# Shaping a minibinder against a bacterial CBS domain protein

The target is a bacterial CBS domain-containing protein, possibly shown here as a single domain. Its binding site spans several helices and nearby loops and strands, mixing hydrophobic side chains with many arginines.

Target sequence: MRIADILTYKGRTVHTVLPYSDVEAAVHALHGAGVGALLVCDDDGKICGIVSERDIVRALVTRGSQLLRASVADVMTRNVATCGPDDSLTHAMAQMTRGRFRHLPVLDKGELVGLVSIGDLVKHRLREMELQTGVLRDLVIAKS

Starting binder, 63 residues: MKLSEIELIDVDDDGLIFYFRYGNNIYSFDADDLWDEFDPDASDEDILRILFERFEEFVKEQQ

Co-folded model of the target and the binder:
Amino acid sequence: MRIADILTYKGRTVHTVLPYSDVEAAVHALHGAGVGALLVCDDDGKICGIVSERDIVRALVTRGSQLLRASVADVMTRNVATCGPDDSLTHAMAQMTRGRFRHLPVLDKGELVGLVSIGDLVKHRLREMELQTGVLRDLVIAKS
Amino acid sequence: MKLSEIELIDVDDDGLIFYFRYGNNIYSFDADDLWDEFDPDASDEDILRILFERFEEFVKEQQ
């Protein structure tokens, strides 16, 4: 299974926010869209970072009452790794595990075409393993 | 517990909460701390095996 297959299943919509927006705007966007993360893109569409609900909760610890007025750029995760639509789920999971990040923008020839989460990857990998279980049972998977 | 006995219903992608059916019950398992504990060089198959073992342990703790 490839990343493109996940995008076919979950959709290709990516919710974004500008780096100079305040955290309050990001909170409203996360809630309104029902998503766990926003891609931070500048006016030219360049990826600057990812801001997640977890980033915001962590920033609350250090910023307290000033959090909502902080800029997204001040709380976002920088140095965003990306993947391609033809990448395997295994490769993408290895990137996330090694880098300790939970979201991966999907670029196709430099164009943003989706965003996948570690939850998406685990879900689809477990489905792949479930479908293969009938074959593996004949070969012994594990003792009970 | 075997992998074929669980049905993964959904995953909360930011909190890493797994919703699965086993028997007549639906469980919610929070893997957030577990995800941060994986060896960065672990294979996806090792990660999934460990998650399954923790599902099993979690279900036993509910009995």
């Amino acid at each position: 299974m490839r990343i493109a297959d996940i995008l076919t299943y979950k959709g290709r919509t990516v919710h974004t926010v500008l780096p100079y927006s305040d955290v309050e705007a990001a909170v409203h966007a996360l809630h309104g869209a029902g998503v766990g993360a926003l891609l931070v893109c500048d006016d030219d569409g360049k990826i600057c970072g990812i801001v997640s609900e977890r980033d915001i909760v962590r920033a609350l610890v250090t910023r307290g009452s000033q959090l909502l007025r902080a800029s997204v750029a001040d709380v976002m995760t920088r140095n965003v790794a990306t993947c391609g639509p033809d990448d395997s789920l295994t490769h993408a999971m290895a990137q996330m595990t090694r880098g300790r990040f939970r979201h991966l923008p999907v670029l196709d020839k430099g164009e943003l075409v989706g965003l996948v989460s570690i939850g998406d990857l685990v879900k689809h990998r477990l489905r792949e393993m479930e479908l293969q279980t009938g074959v593996l049972r004949d070969l012994v998977i594990a003792k009970s | 517990m075997k992998l074929s006995e669980i049905e993964l219903i959904d995953v909360d992608d930011d909190g890493l909460i797994f919703y699965f059916r086993y028997g007549n019950n639906i469980y919610s398992f929070d893997a957030d701390d577990l995800w941060d504990e994986f060896d960065p060089d672990a294979s996806d198959e090792d990660i999934l095996r460990i998650l399954f073992e923790r599902f099993e342990e979690f279900v036993k703790e509910q009995q």

Each round makes substitutions in the current lead, the best binder so far, and is compared with it. All structures and outcomes are computed, not measured: changes in binding reflect how a structural model rates each variant's interface.

## Round 1: L8F, L16A, D44E

Together, L8F, L16A and D44E are predicted to strengthen binding greatly. On the binder's first strand, L8 meets only target K123, whereas the larger F8 also reaches L126 and R127. Nearby, binder I9 gains a backbone hydrogen bond to target R127, and binder D10 a salt bridge to K123.

In the second helix, E44 keeps the aspartate's links to target T90, M93 and R125 and lies more closely along R125. Loop residue A16 gives up the leucine's contact with target I118. No single substitution can take the credit, and all three enter the current lead.

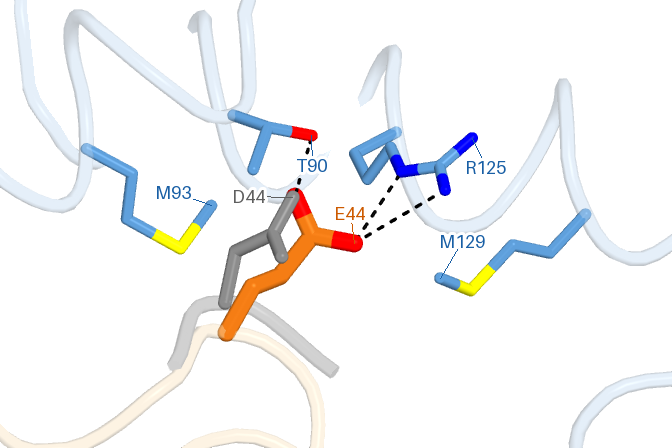
D44E beside target T90, M93, R125 and M129, with the old side chain gray, the new one orange and target residues blue. Each close-up shows one of several predicted models, with close polar atoms joined by dashes; the discussion ignores those that don't recur across predictions.

## Round 2: D32Y

D32Y is expected to hurt. In the binder's first helix, D32 forms salt bridges with target R54 and R102. Tyrosine still rests against both arginines but cannot balance their charge, the likely reason for the decline.

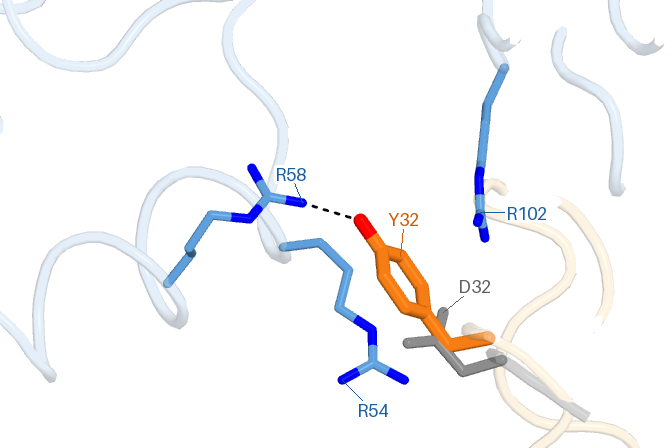
D32Y with target R54, R58 and R102.

## Round 3: F8Y, D12S, D39N

The calculation strongly disfavors F8Y, D12S and D39N. Y8 stays against target L126 and meets E130, but leaves K123 and R127. The loop substitutions each remove a negative charge from a position that only grazes the target. Binder W35 also loses contact with target R100 and V122, so the damage appears to spread.

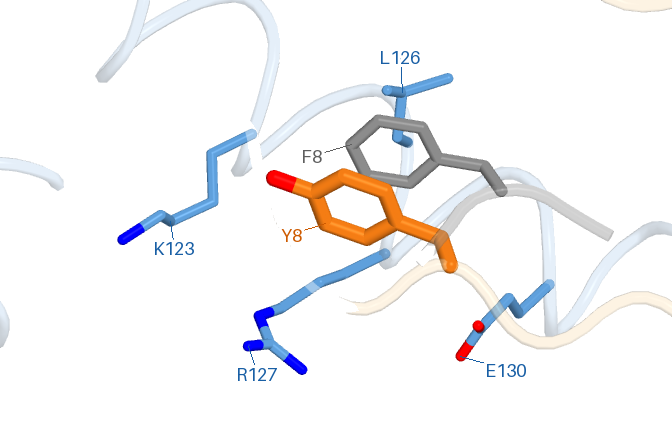
F8Y with target K123, L126, R127 and E130.

## Round 4: I6Y, D12E, D13L

With I6Y, D12E and D13L, the binder is predicted to bind more weakly. Positions 6 and 12 have little contact to lose. D13, however, holds its loop against target G36, H103, S117 and G119, largely through hydrogen bonds. Leucine keeps none of this and merely brushes target E53, making it the likeliest cause.

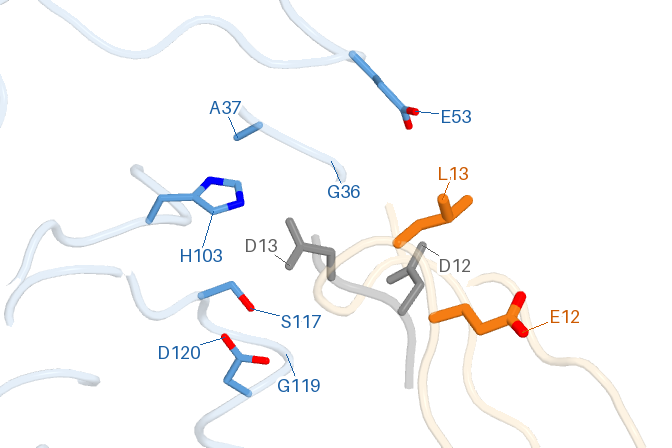
D13L and D12E near target G36, E53, H103, S117 and G119.

## Round 5: D14E, W35L, F52D

D14E, W35L and F52D are expected to hurt badly, and the model finds no reliable placement for the binder. In the lead, D14 lies against target R54, W35 covers R102, I118 and V122, and F52 meets L126 and L136. Shrinking one aromatic and swapping another for a charge plausibly strips away important hydrophobic contact.

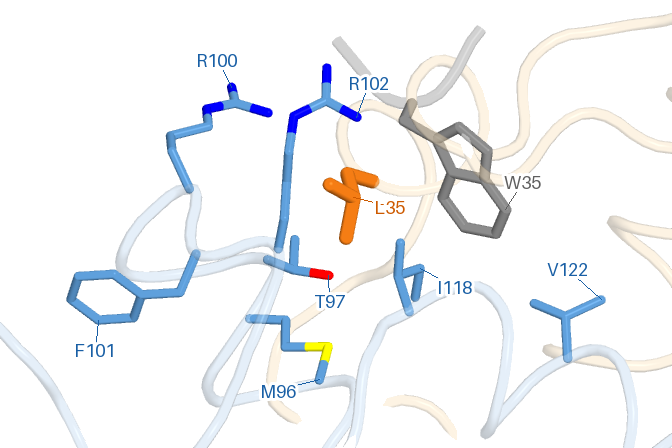
W35L among target R100, R102, I118 and V122.

## Round 6: I9A, D32E, E44R

Predicted binding weakens sharply with I9A, D32E and E44R, leaving the binding mode uncertain. R44 puts a positive charge where glutamate pairs with target R125, so repulsion is one candidate. E32 lengthens the acid facing target R54 and R102, while A9 trims a strand residue whose backbone bonds to target R127.

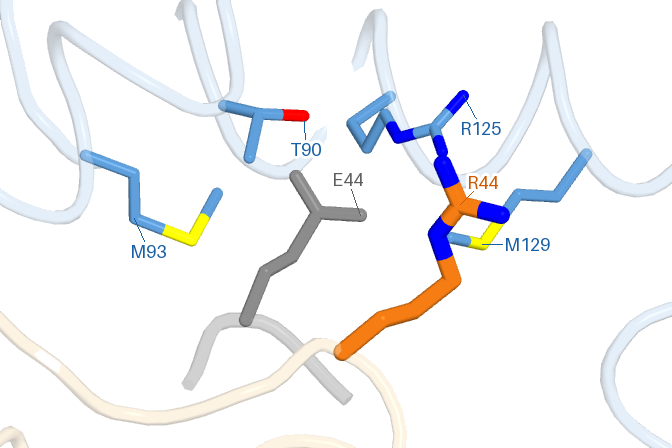
E44R laid onto the earlier design's pose, with target T90, M93, R125 and M129.

## Round 7: D12R

D12R alone is strongly disfavored by the calculation. D12 only skims target G119, and arginine finds no stable partner. Its neighbors shift, though: binder V11 leaves G119, and binder D13 loses hydrogen bonds to target H103 and S117. The aspartate may help hold this loop in shape, which would also fit the poorer variants carrying serine or glutamate here.

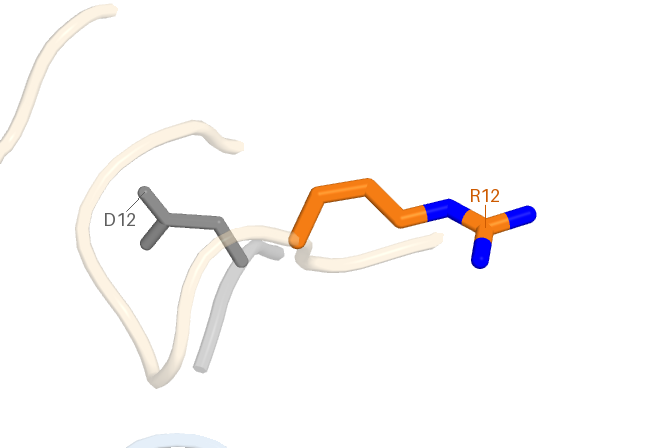
D12R, with no target residue close enough to draw.

## Round 8: L3I, E7D, L48D

The variant with L3I, E7D and L48D is predicted to bind far more weakly, with no dependable pose. L3 touches target V140 in the lead, and E7 has no lasting contact. The chief suspect is L48D, which puts a charge where the second helix rests on hydrophobic target L126 and M129.

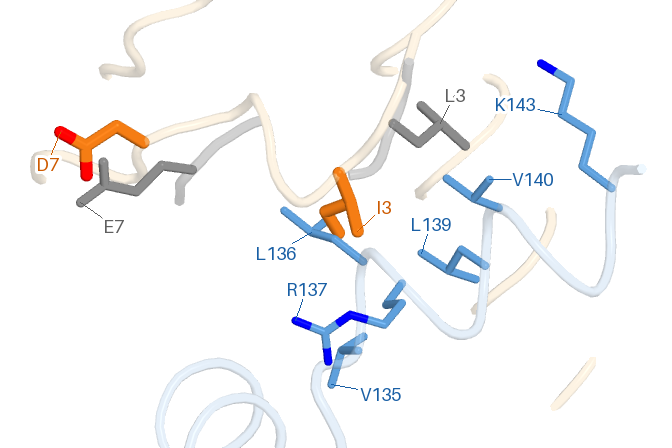
L3I and E7D laid onto the earlier design's pose, near target L136, R137, V140 and K143.

## Round 9: D32S, E44N, E56G

D32S, E44N and E56G are predicted to weaken binding. Each removes an acid that forms salt bridges: D32 with target R54 and R102, E44 with R125, and E56 with K143. N44 still hydrogen-bonds to R125, but the binder shifts, moving its W35 from target R102 toward M93 and T97. The lost charge pairing may let it slide.

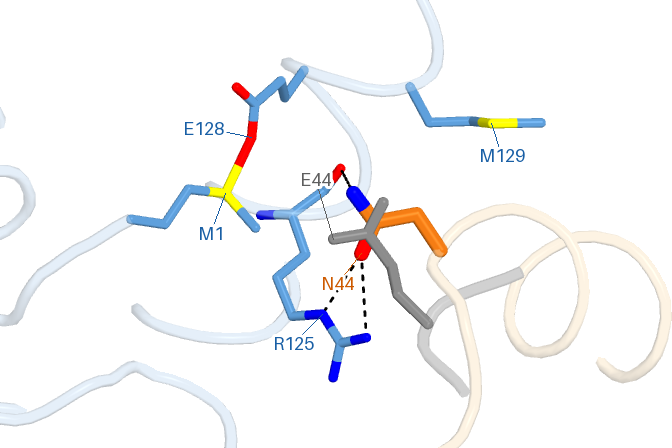
E44N with the old binder laid onto the new pose, near target R125, E128 and M129.

## Round 10: F38L

F38L is expected to help. This residue, in the loop between the binder's helices, keeps its backbone hydrogen bond to target R100 and now nestles against T97. The smaller, branched side chain may fit there better, although binder I47 loses its own T97 contact. L38 joins the current lead.

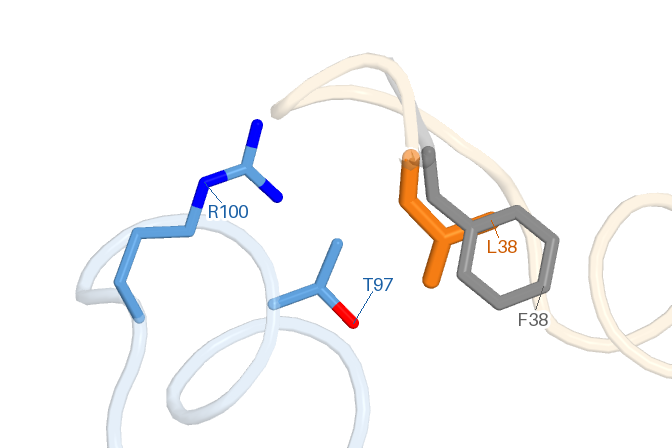
F38L with target T97 and R100.

## Round 11: E7M

E7M leaves predicted binding about the same. Glutamate and methionine both just graze target E130, so this strand position seems to contribute little. The lead keeps E7.

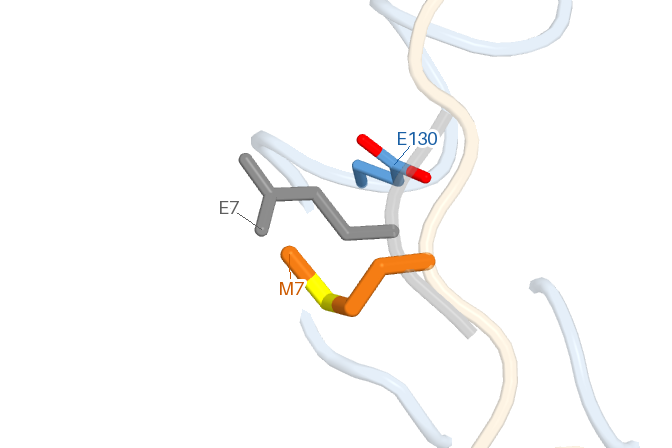
E7M near target E130.

## Round 12: F8Y, D13E, D39E

F8Y, D13E and D39E are expected to hurt considerably. E13 keeps the loop's backbone bonds and adds a salt bridge to target K10, while E39 stays marginal. But Y8 loses target R127 and its backbone bond to E130, and binder I9 lets go of R127 too. Tyrosine's hydroxyl may unsettle the strand, as in round 3, though neither round isolates it.

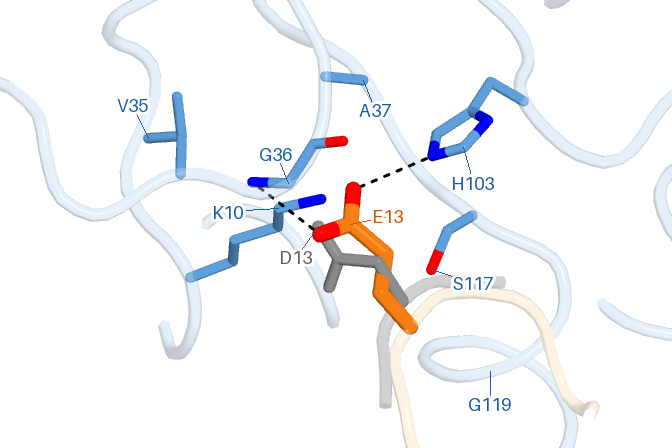
D13E with target K10, G36, H103, S117 and G119.

## Round 13: F52N

F52N is predicted to weaken binding greatly. The small polar side chain loses phenylalanine's contact with target L126, and binder F8 loses its backbone bond to target E130. As round 5 also suggests, this helix position seems to need hydrophobic bulk.

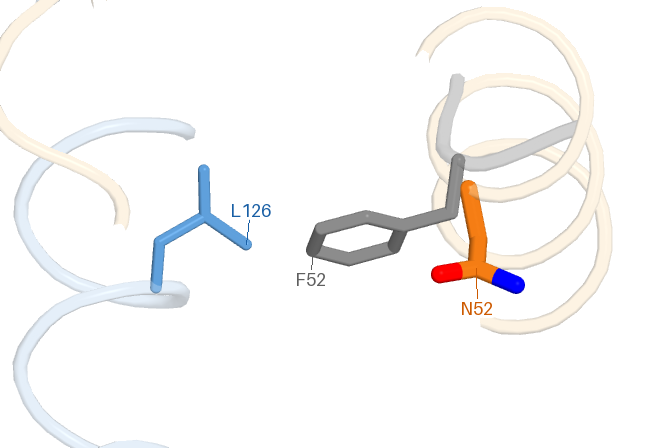
F52N beside target L126.

## Round 14: E44T

The calculation is essentially indifferent to E44T. Threonine stays against target M93 and R125 but gives up the T90 hydrogen bond and the R125 salt bridge. Binder E45 pairs with R125 instead, perhaps compensating. The lead retains E44.

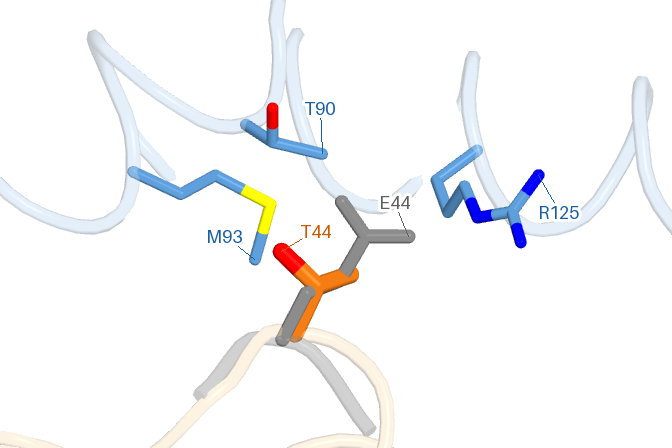
E44T with target T90, M93 and R125.

## Round 15: D46E

D46E makes no appreciable difference to predicted binding. Neither acid holds a contact with the target from this helix position, and D46 stays.

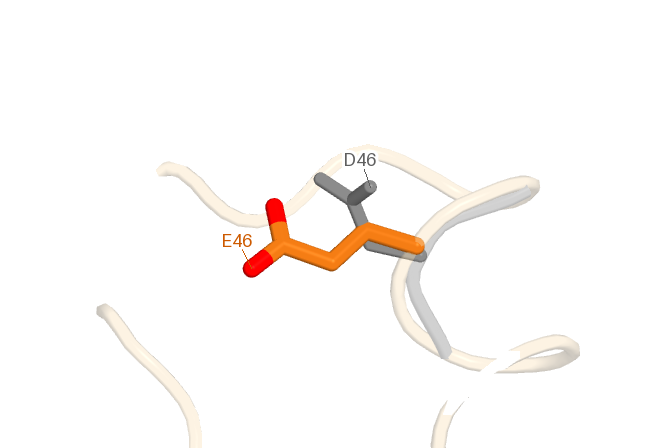
D46E, with no target residue near enough to show.

## Round 16: L3K, D13F, L38K

Combined, L3K, D13F and L38K are heavily disfavored, and the model cannot place the binder with confidence. L3 has no firm contact in this lead. F13 may crowd the polar spot at target G36, S117 and G119, while K38 replaces the leucine against T97 with a positive charge near target R100.

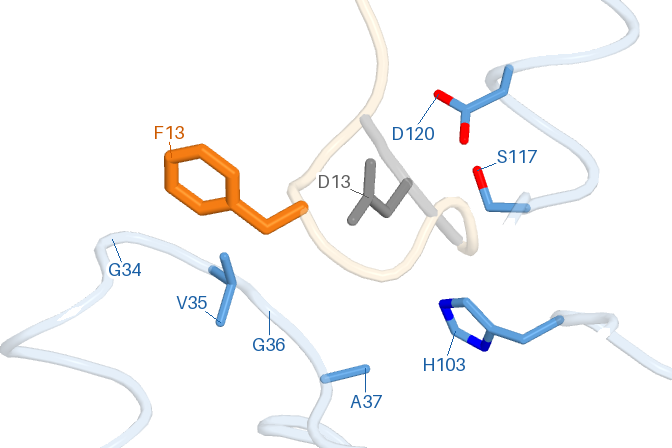
D13F near target G36, H103, S117 and D120.

## Round 17: E44Y

With E44Y, the design is predicted to bind more weakly. Tyrosine adds contact with target L89 and L121, yet loses the T90 hydrogen bond and R125 salt bridge. Threonine loses those without penalty, so the ring's bulk may be the problem. The contacts alone do not settle it.

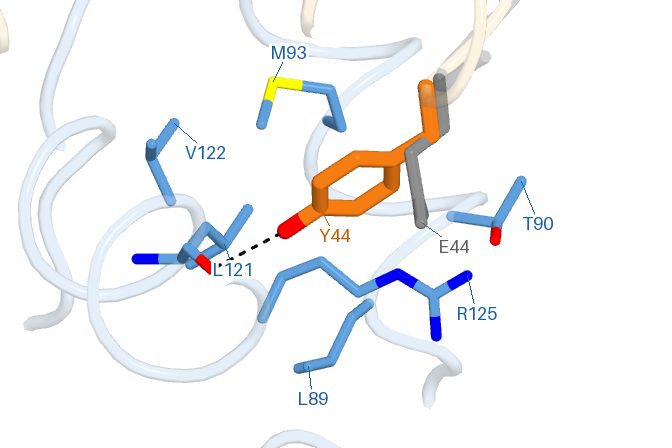
E44Y among target L89, T90, M93, L121 and R125.

## Round 18: E44Q

Predicted binding holds roughly steady with E44Q. Glutamine keeps the contacts with target T90 and M93 and trades the R125 salt bridge for a hydrogen bond, suggesting that negative charge is optional here. The lead is unchanged.

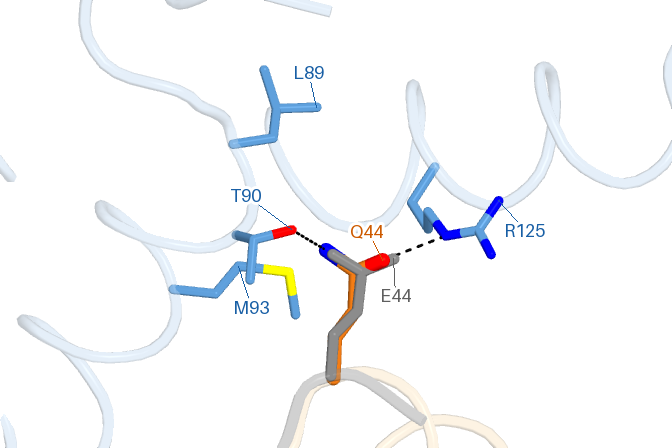
E44Q with target L89, T90, M93 and R125.

## What this target wants

The best design comes from round 10. It carries L8F, L16A, F38L and D44E, and is predicted to bind far more tightly than the start.

Final binder: MKLSEIEFIDVDDDGAIFYFRYGNNIYSFDADDLWDELDPDASEEDILRILFERFEEFVKEQQ

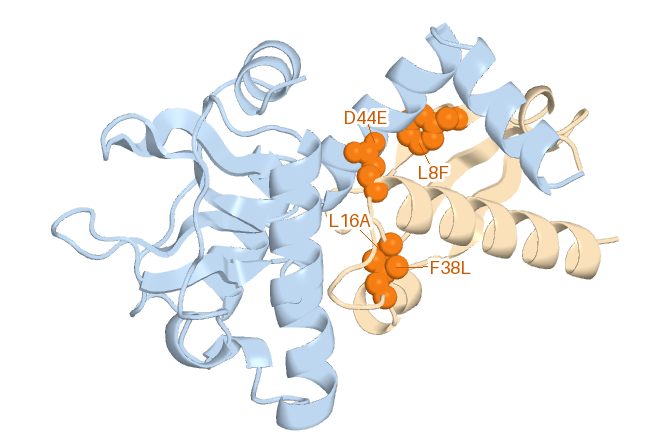
The final complex, with the target pale blue, the binder pale orange and side chains that differ from the start as orange spheres.

The predictions favor hydrophobic cover on the target helix bearing I118, V122 and L126, supplied by binder F8, F18, W35 and F52. Of these, only F52 is tested alone. Leucine is preferred to phenylalanine at binder position 38, beside target T97.

They also favor acids facing the target's basic residues, especially binder D32 against R54 and R102, accompanied in the model by D36, D10 and D41. Binder D12 and D13 are best kept, apparently to seat their loop at target S117 and G119. Position 44 accepts glutamate, glutamine or threonine, while positions 7 and 46 tolerate the changes tried.

The calculations argue against tyrosine at binder positions 32 and 44, arginine at 12 and a small polar residue at 52. With less certainty, since these come only in combinations, they discourage tyrosine at 8, hydrophobic bulk at 13, a smaller side chain at 35, positive charge at 38 or 44, and an acid at 48.